# Reading the interface of a prebacteriocin minibinder

Target, prebacteriocin from Lacticaseibacillus paracasei (possibly one domain): MGGKETRLFQAIDGAYNDAAVQSDDEIKRFLFESARQLARGDRFSYVAARLDGFITSYSQVHHFQYPSALEPVYKLVAGASMRARGGGGLSVWL

Starting binder, 75 residues: HISLLNFIRAVDYTAEKVKEFEREKGVSVDYAELDRAFDELHNAEKEDRERVLRENLGEYLSDEDIAEIVRIVNS

A model of the two together, with the target as the first chain:
Amino acid sequence: MGGKETRLFQAIDGAYNDAAVQSDDEIKRFLFESARQLARGDRFSYVAARLDGFITSYSQVHHFQYPSALEPVYKLVAGASMRARGGGGLSVWL
Amino acid sequence: HISLLNFIRAVDYTAEKVKEFEREKGVSVDYAELDRAFDELHNAEKEDRERVLRENLGEYLSDEDIAEIVRIVNS
């Protein structure tokens, strides 16, 4: 894992152990799968775009609220889904 | 507390062994049982990890499988 992937993995690990996250199956499972993708060597841009899209969508559905434990994760991934959709959005799925 | 990396490794190992059980017995295991087992394992104290695995998944896992999962989560 490179430096960006390691920082993101560590942020996910911290969020995963938060009580509010553990009680929310939707967040818990998405974080687990994102960490699993990083651990098997998936690209940072791919995983970051998925996380950005998930947190944004979750926030919109939940009145712009999400567990504060997700903040370190969001700081690392914010804007990634917009960049993925621009000129090279489809390429990040590989 | 189990590191997320070791937890991912344990989940992957367990899933592989359950798939082996399914193939050998010609059955399908309800993967909701795996989800419950992993949730309980994640929340269990170290001394309870083996018991949690045996109680939830002992039908599908050998004693050797359980010992290896415990080794992975404790590493």
């Amino acid at each position: 894992m490179g430096g960006k992937e390691t920082r993101l993995f560590q942020a996910i690990d911290g969020a995963y152990n938060d009580a509010a996250v553990q009680s929310d199956d939707e967040i818990k499972r998405f974080l687990f799968e994102s960490a699993r993708q990083l651990a098997r060597g998936d690209r940072f841009s791919y995983v970051a775009a998925r996380l950005d899209g998930f947190i944004t969508s979750y926030s919109q559905v939940h009145h712009f609220q999400y567990p504060s434990a997700l903040e370190p994760v969001y700081k690392l991934v914010a804007g990634a889904s917009m960049r993925a959709r621009g000129g090279g959005g489809l390429s990040v799925w590989l | 507390h189990i590191s997320l990396l070791n937890f991912i490794r344990a989940v992957d190992y367990t899933a592989e062994k359950v798939k082996e059980f399914e193939r050998e017995k010609g059955v399908s295991v309800d993967y909701a049982e795996l989800d419950r087992a992993f949730d309980e394992l994640h929340n269990a104290e170290k001394e309870d990890r083996e018991r949690v695995l045996r109680e939830n998944l002992g039908e599908y896992l050998s004693d050797e499988d359980i010992a290896e999962i415990v080794r992975i989560v404790n590493s």

The site is helical. The binder's first helix lies against the target's F9, I12, Y16, F32 and A35, with charged R36 alongside. Its second helix meets the target's Y16, K28 and R29.

All structures and binding changes here are computed, not measured in a laboratory. Each variant mutates the incumbent, the best design so far, and is compared with it. Numbered positions always refer to the binder.

## Variant 1

Does I to Y at position 8 compromise predicted recognition of the target?

Yes, severely. Binder I8 nestles among the target's F9, F32, A35 and R36, whereas the tyrosine variant cannot be placed reliably. The ring is probably too bulky for this space.

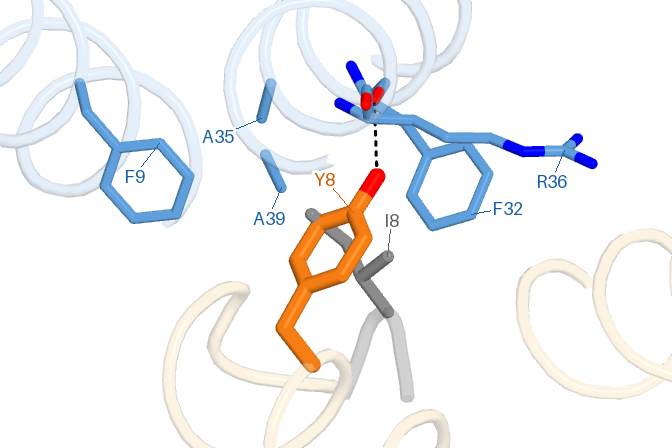
I to Y at position 8 near target F9, F32, A35 and R36, with the old side chain gray, the new orange and target residues blue. These views use one predicted model apiece and draw its polar contacts as dashes; the discussion ignores those that don't recur across predictions.

## Variant 2

With H to K at position 1, D to E at 12 and D to I at 39, is the predicted binder poorer than the incumbent?

Yes, far poorer. Position 1 makes no lasting contact either way, and binder E12 keeps the salt bridge to target R36. Isoleucine cannot replace binder D39's bridge to target K28, a plausible cause that is not isolated here.

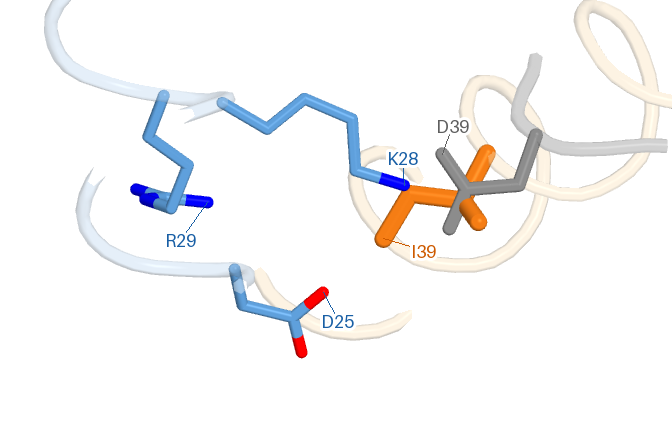
D to I at position 39 near target D25, K28 and R29.

## Variant 3

Would V to T at position 11 help or hurt the modelled interaction?

Neither, really. Both residues rest against target F32. Threonine has nearly valine's shape, which may be why its hydroxyl is tolerated. The starting design stays.

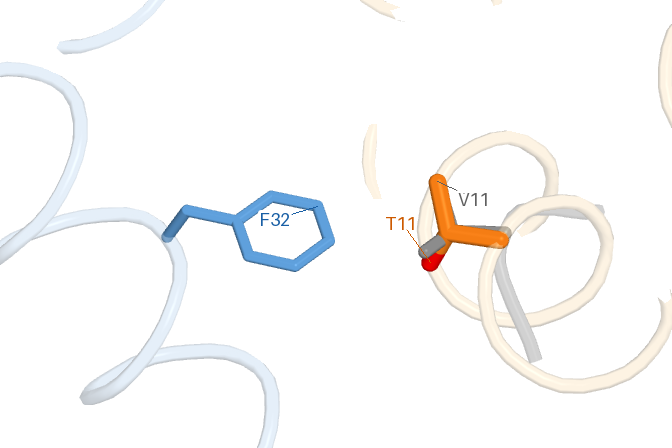
V to T at position 11 beside target F32.

## Variant 4

Does L to A at position 4 weaken predicted binding?

Yes, greatly. Binder L4 reaches the target's F9, I12, D13, Y16 and A35, and with alanine no dependable complex emerges. Leucine appears to be an anchor whose space a methyl group cannot fill.

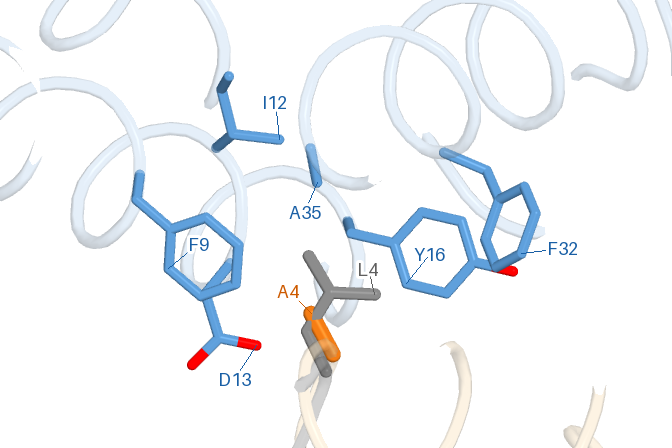
L to A at position 4 among target F9, I12, D13, Y16 and A35.

## Variant 5

Consider L to Q at position 5. Does it raise, lower or preserve predicted binding?

It preserves it. Glutamine leans on target F9 as leucine does, suggesting that this position can accept a polar group. The incumbent is retained.

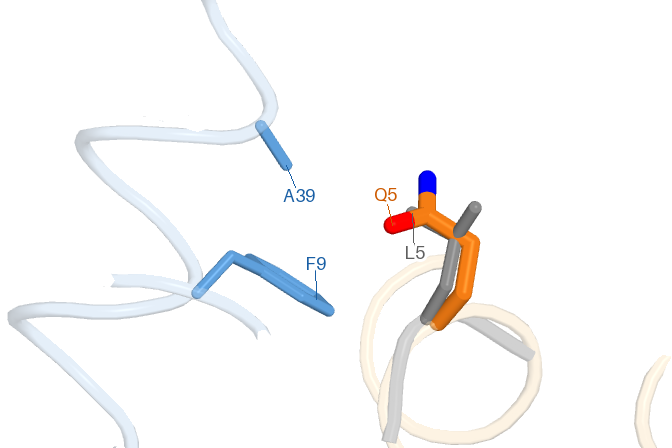
L to Q at position 5 near target F9 and A39.

## Variant 6

Do D to N at position 12, D to E at 39 and H to L at 42 make the modelled binder stickier?

No, much less sticky. The original residues pair with target R36 and K28 and touch target Y16, respectively. The variant's placement is uncertain, so the loss cannot be traced to one mutation.

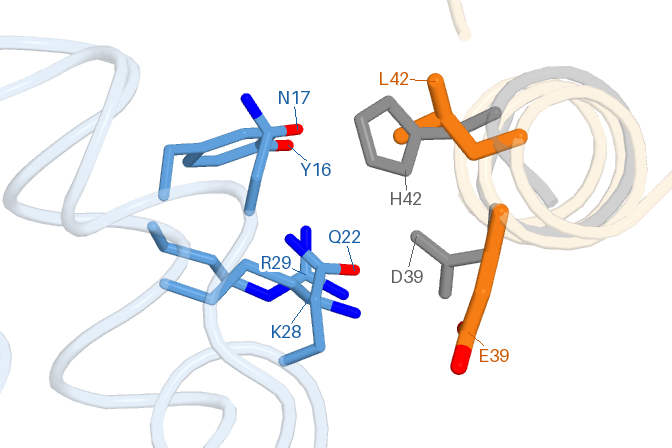
H to L at position 42 and D to E at 39, overlaid on the earlier pose near target Y16, K28 and R29.

## Variant 7

Does N to F at position 43 compromise predicted recognition?

Yes, it does. Both side chains merely graze target Q22, so the contacts leave the decline unexplained.

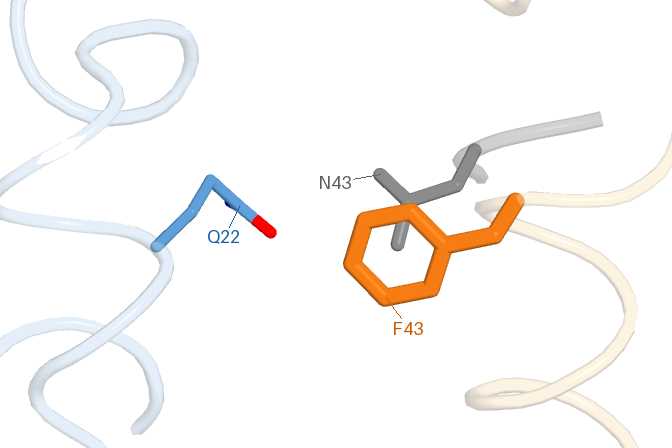
N to F at position 43 beside target Q22.

## Variant 8

Do V to I at position 11, A to E at 32 and H to L at 42 yield a poorer predicted binder?

Yes, much poorer. Binder I11 still meets target F32 and position 32 stays off the interface, but the binder shifts, and position 42 trades target Y16 for F32. Binder H1 and I2 pick up target N17 and Y16, while binder L4 loses target A35 and binder D39 loses target K28. The new contacts apparently fail to compensate.

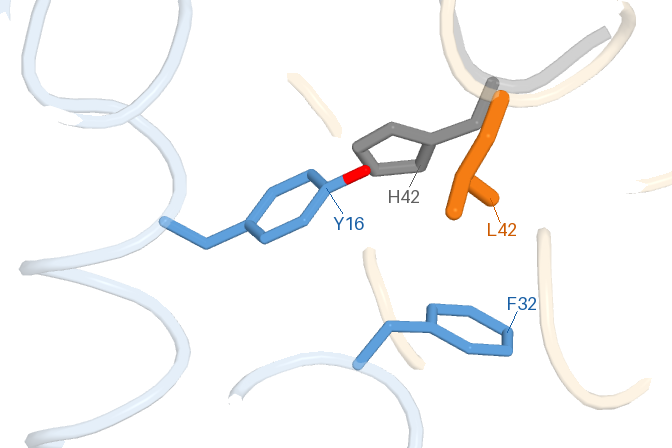
H to L at position 42 near target Y16 and F32, with the old binder overlaid on the new pose.

## Variant 9

Would F to H at position 7 help or hurt the predicted interaction?

It hurts. Binder F7 spans target Y16 and F32, while histidine keeps only F32, which binder L4 now also touches. The smaller, more polar ring seems less able to link these aromatics.

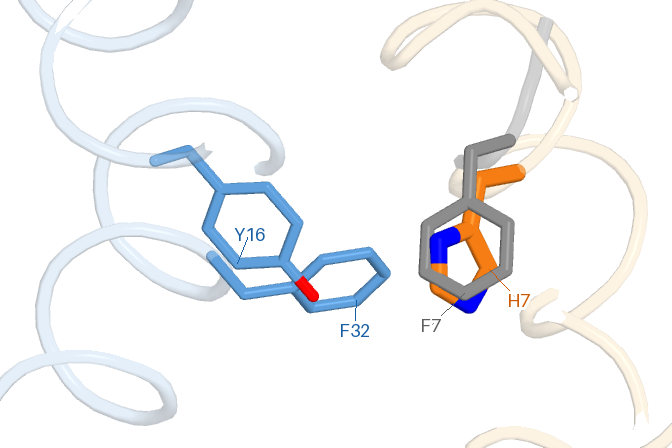
F to H at position 7 near target Y16 and F32.

## Variant 10

Do L to M at position 5, A to G at 37 and D to E at 65 weaken predicted binding?

No, they strengthen it, and all three enter the incumbent. Long, flexible methionine keeps target F9 and extends to target A39. Positions 37 and 65 make no consistent contact, so the added nonpolar packing is a likely but unisolated explanation.

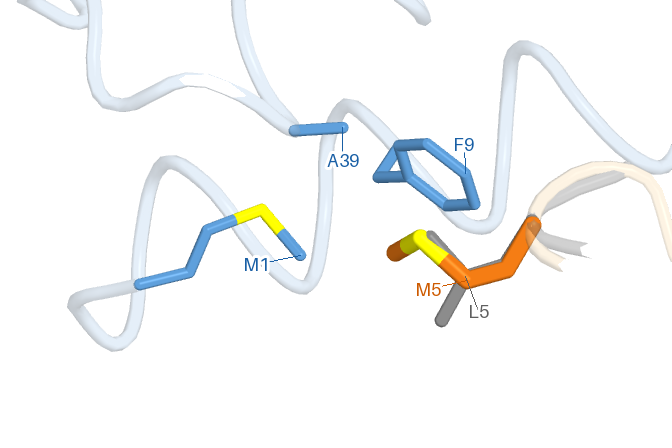
L to M at position 5 near target M1, F9 and A39.

## Variant 11

Consider L to I at position 34 with H to Y at 42. Is predicted binding raised, lowered or preserved?

It is raised, and both mutations carry forward. Histidine touches target Y16, but tyrosine also reaches target N17 and hydrogen-bonds to it. A ring with a polar tip plausibly suits this mixed surface, although position 34, away from the interface, could contribute.

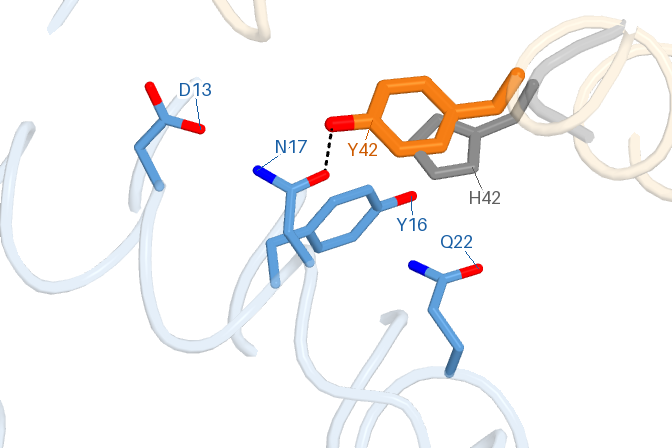
H to Y at position 42 near target D13, Y16, N17 and Q22.

## Variant 12

Do F to V at position 7 and I to L at 8 make the modelled binder stickier?

No, far less sticky. Binder L8 keeps isoleucine's partners, but binder V7 loses target Y16. Target F32 gains binder L4 and loses binder V11. Together with variant 9, this suggests that position 7 needs phenylalanine's reach.

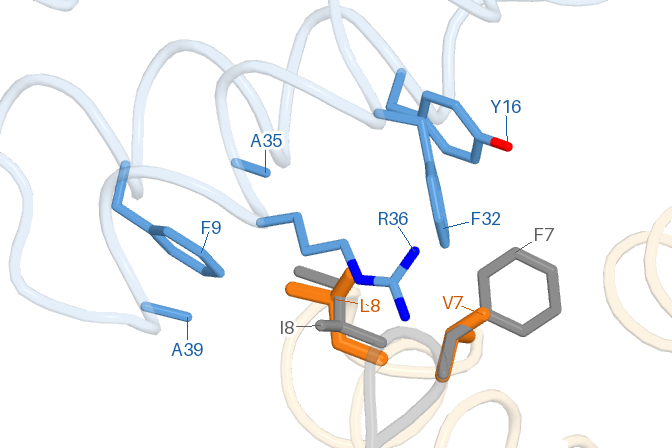
I to L at position 8 and F to V at 7 near target F9, Y16, F32 and R36.

## Variant 13

Do I to Y at position 8, D to Y at 12 and N to R at 43 compromise predicted recognition?

Yes, badly, leaving no trustworthy binding arrangement. Tyrosine at position 8 is already damaging alone, and position 12 gives up the charge that pairs with target R36. Position 43, previously just brushing target Q22, cannot be judged separately.

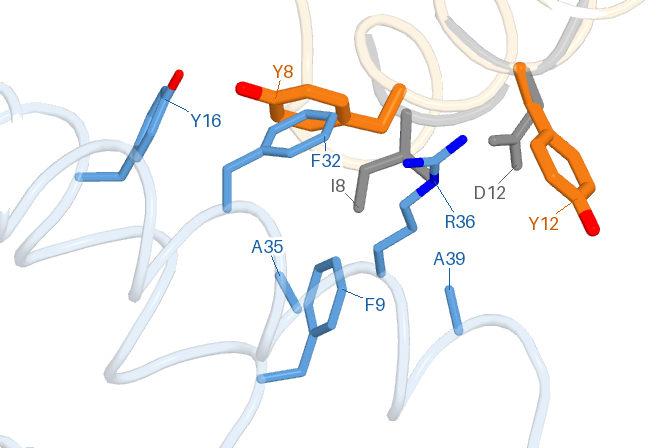
I to Y at position 8 and D to Y at 12, overlaid on the earlier pose near target F9, F32 and R36.

## Variant 14

With H to K at position 1, I to L at 8 and D to H at 35, is the predicted binder poorer?

No, it is about equivalent, and the incumbent stands. Binder K1 sits closer against target N17, L8 preserves isoleucine's packing, and H35 loses the salt bridge to target R29. Hydrogen bonds form from binder L4's backbone to target D13 and from binder N43 to target Q22, while binder Y42's bond to target N17 disappears. Gains and losses may cancel.

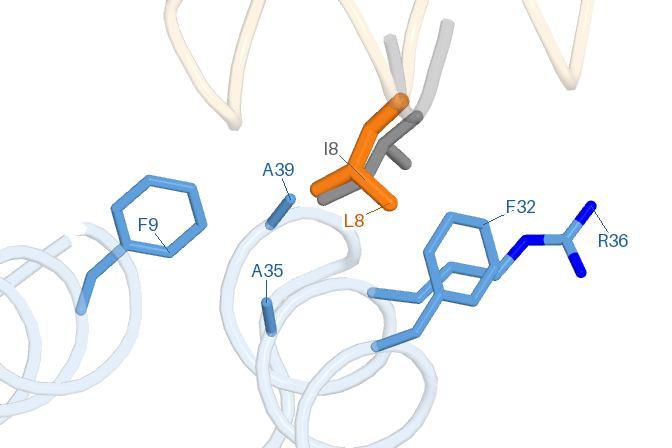
I to L at position 8 among target F9, F32, A35 and R36.

## Variant 15

Would D to R at position 35 help or hurt the modelled interaction?

It helps, and arginine joins the incumbent. Aspartate pairs with target R29, whereas arginine bridges to target D25 and lies against R29 despite their like charges. Binder N43 also gains a hydrogen bond to target Q22. Arginine's reach and packing seem to outweigh the repulsion.

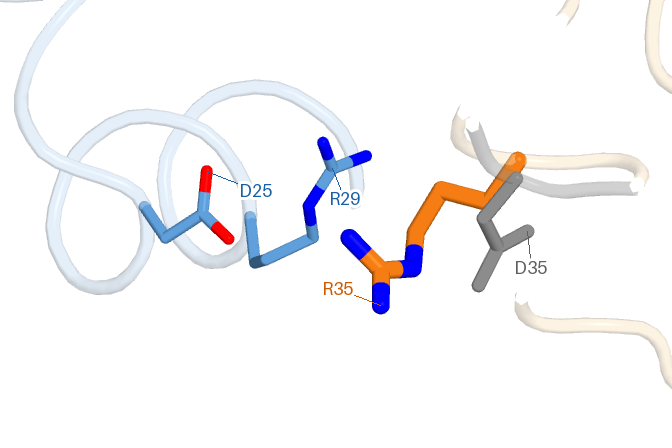
D to R at position 35 near target D25 and R29.

## Variant 16

Do L to E at position 4, M to G at 5 and D to S at 39 weaken predicted binding?

Yes, sharply, and no convincing complex forms. A charge replaces the nonpolar anchor, glycine removes the side chain touching target F9 and A39, and serine lacks the charge that pairs with target K28 and R29. Given variant 4, losing leucine may suffice.

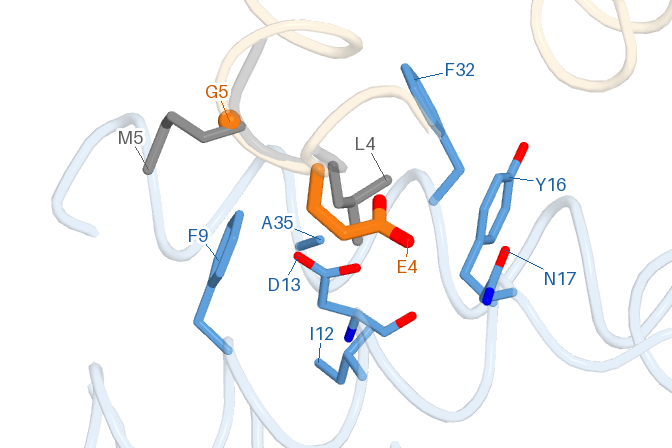
L to E at position 4 and M to G at 5, overlaid on the earlier pose near target F9, I12, D13 and Y16.

## Variant 17

Consider I to M at position 8 with R to L at 35. Is predicted binding raised, lowered or preserved?

It is lowered. Binder M8 retains isoleucine's partners, but binder L4 loses target F9 and binder M5 loses target A39. Leucine at position 35 forfeits the bridge to target D25 and scarcely reaches target R29. Either mutation could be responsible.

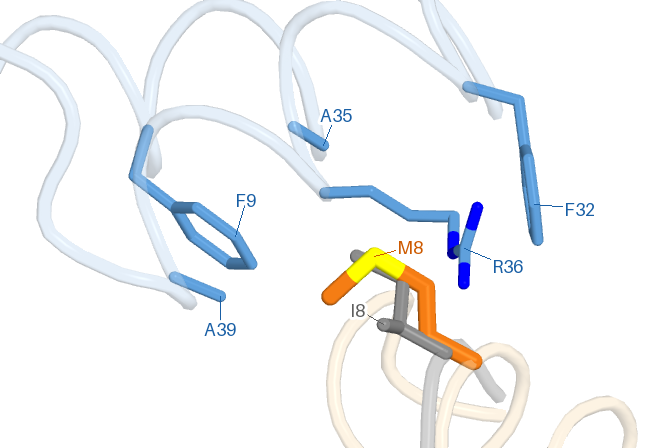
I to M at position 8 among target F9, F32, A35 and R36.

## Variant 18

Does V to L at position 11 make the modelled binder stickier?

No, less sticky. Position 11 still touches target F32, now joined by binder L4 and R35. Binder R35 gains a bridge to target E33, while binder D39 loses its bridge to target K28 and moves away from target D25. Since threonine is tolerated, leucine's extra bulk may be disturbing the fit.

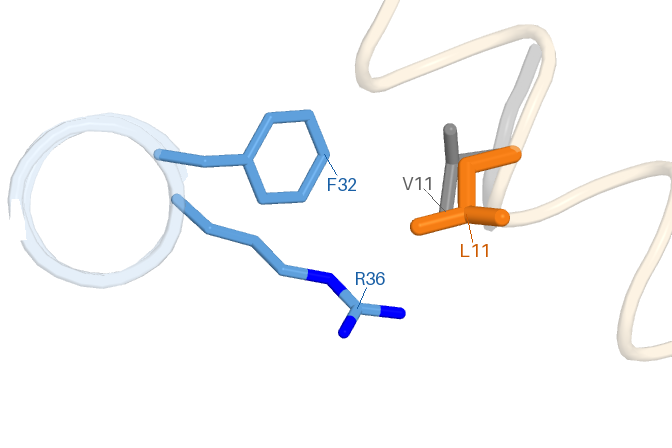
V to L at position 11 near target F32 and R36.

## Variant 19

Do D to T at position 12, R to K at 35 and D to E at 39 compromise predicted recognition?

Yes, heavily. Binder T12 loses target R36, binder K35 loses target D25 despite staying positive, and binder E39 bridges to target K28 but no longer R29. Binder N43's hydrogen bond to target Q22 also goes. The thinned polar network probably explains the drop, with no mutation singled out.

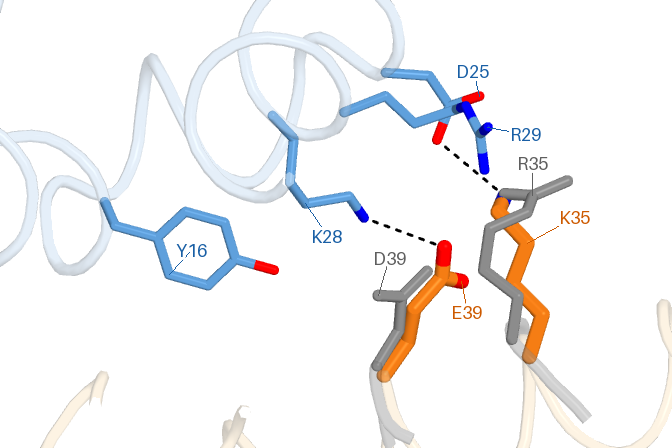
D to E at position 39 and R to K at 35 near target D25, K28 and R29.

## What the target wants

The best design is variant 15: HISLMNFIRAVDYTAEKVKEFEREKGVSVDYAEIRRGFDELYNAEKEDRERVLRENLGEYLSDEEIAEIVRIVNS

It carries M5, I34, R35, G37, Y42 and E65, and is predicted to bind far better than the start, with a confidently modelled interface.

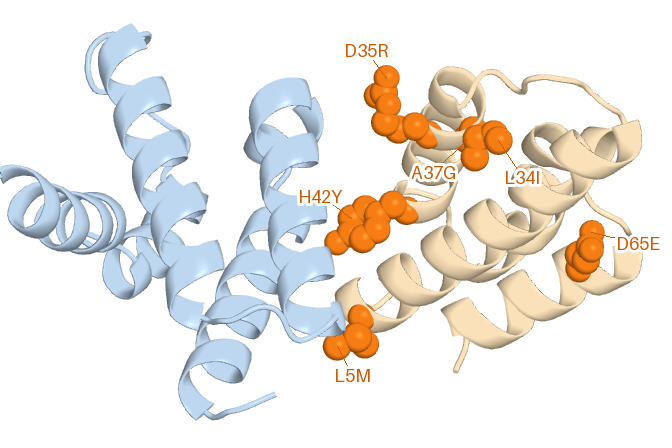
The final complex, with the target pale blue, the binder pale orange and side chains that differ from the start as orange spheres.

The predictions favor a closely fitted nonpolar face on the binder's first helix. Position 4 wants leucine as its anchor, and position 7 wants phenylalanine across target Y16 and F32. Position 8 suits isoleucine, and possibly leucine. Position 11 prefers compact valine or threonine. Position 5 is more permissive, with methionine reaching target A39.

Around that face, they favor binder R35 toward target D25 and, though never changed alone, binder Y42 against target Y16 and N17. Aspartates at positions 12 and 39 pair with target R36 and with target K28 and R29. Every variant replacing either is predicted to bind far worse, but always alongside other mutations.

The changes to avoid are alanine or a charge at position 4, smaller residues at 7, tyrosine at 8, leucine at 11 and phenylalanine at 43, with leucine at 42 also suspect.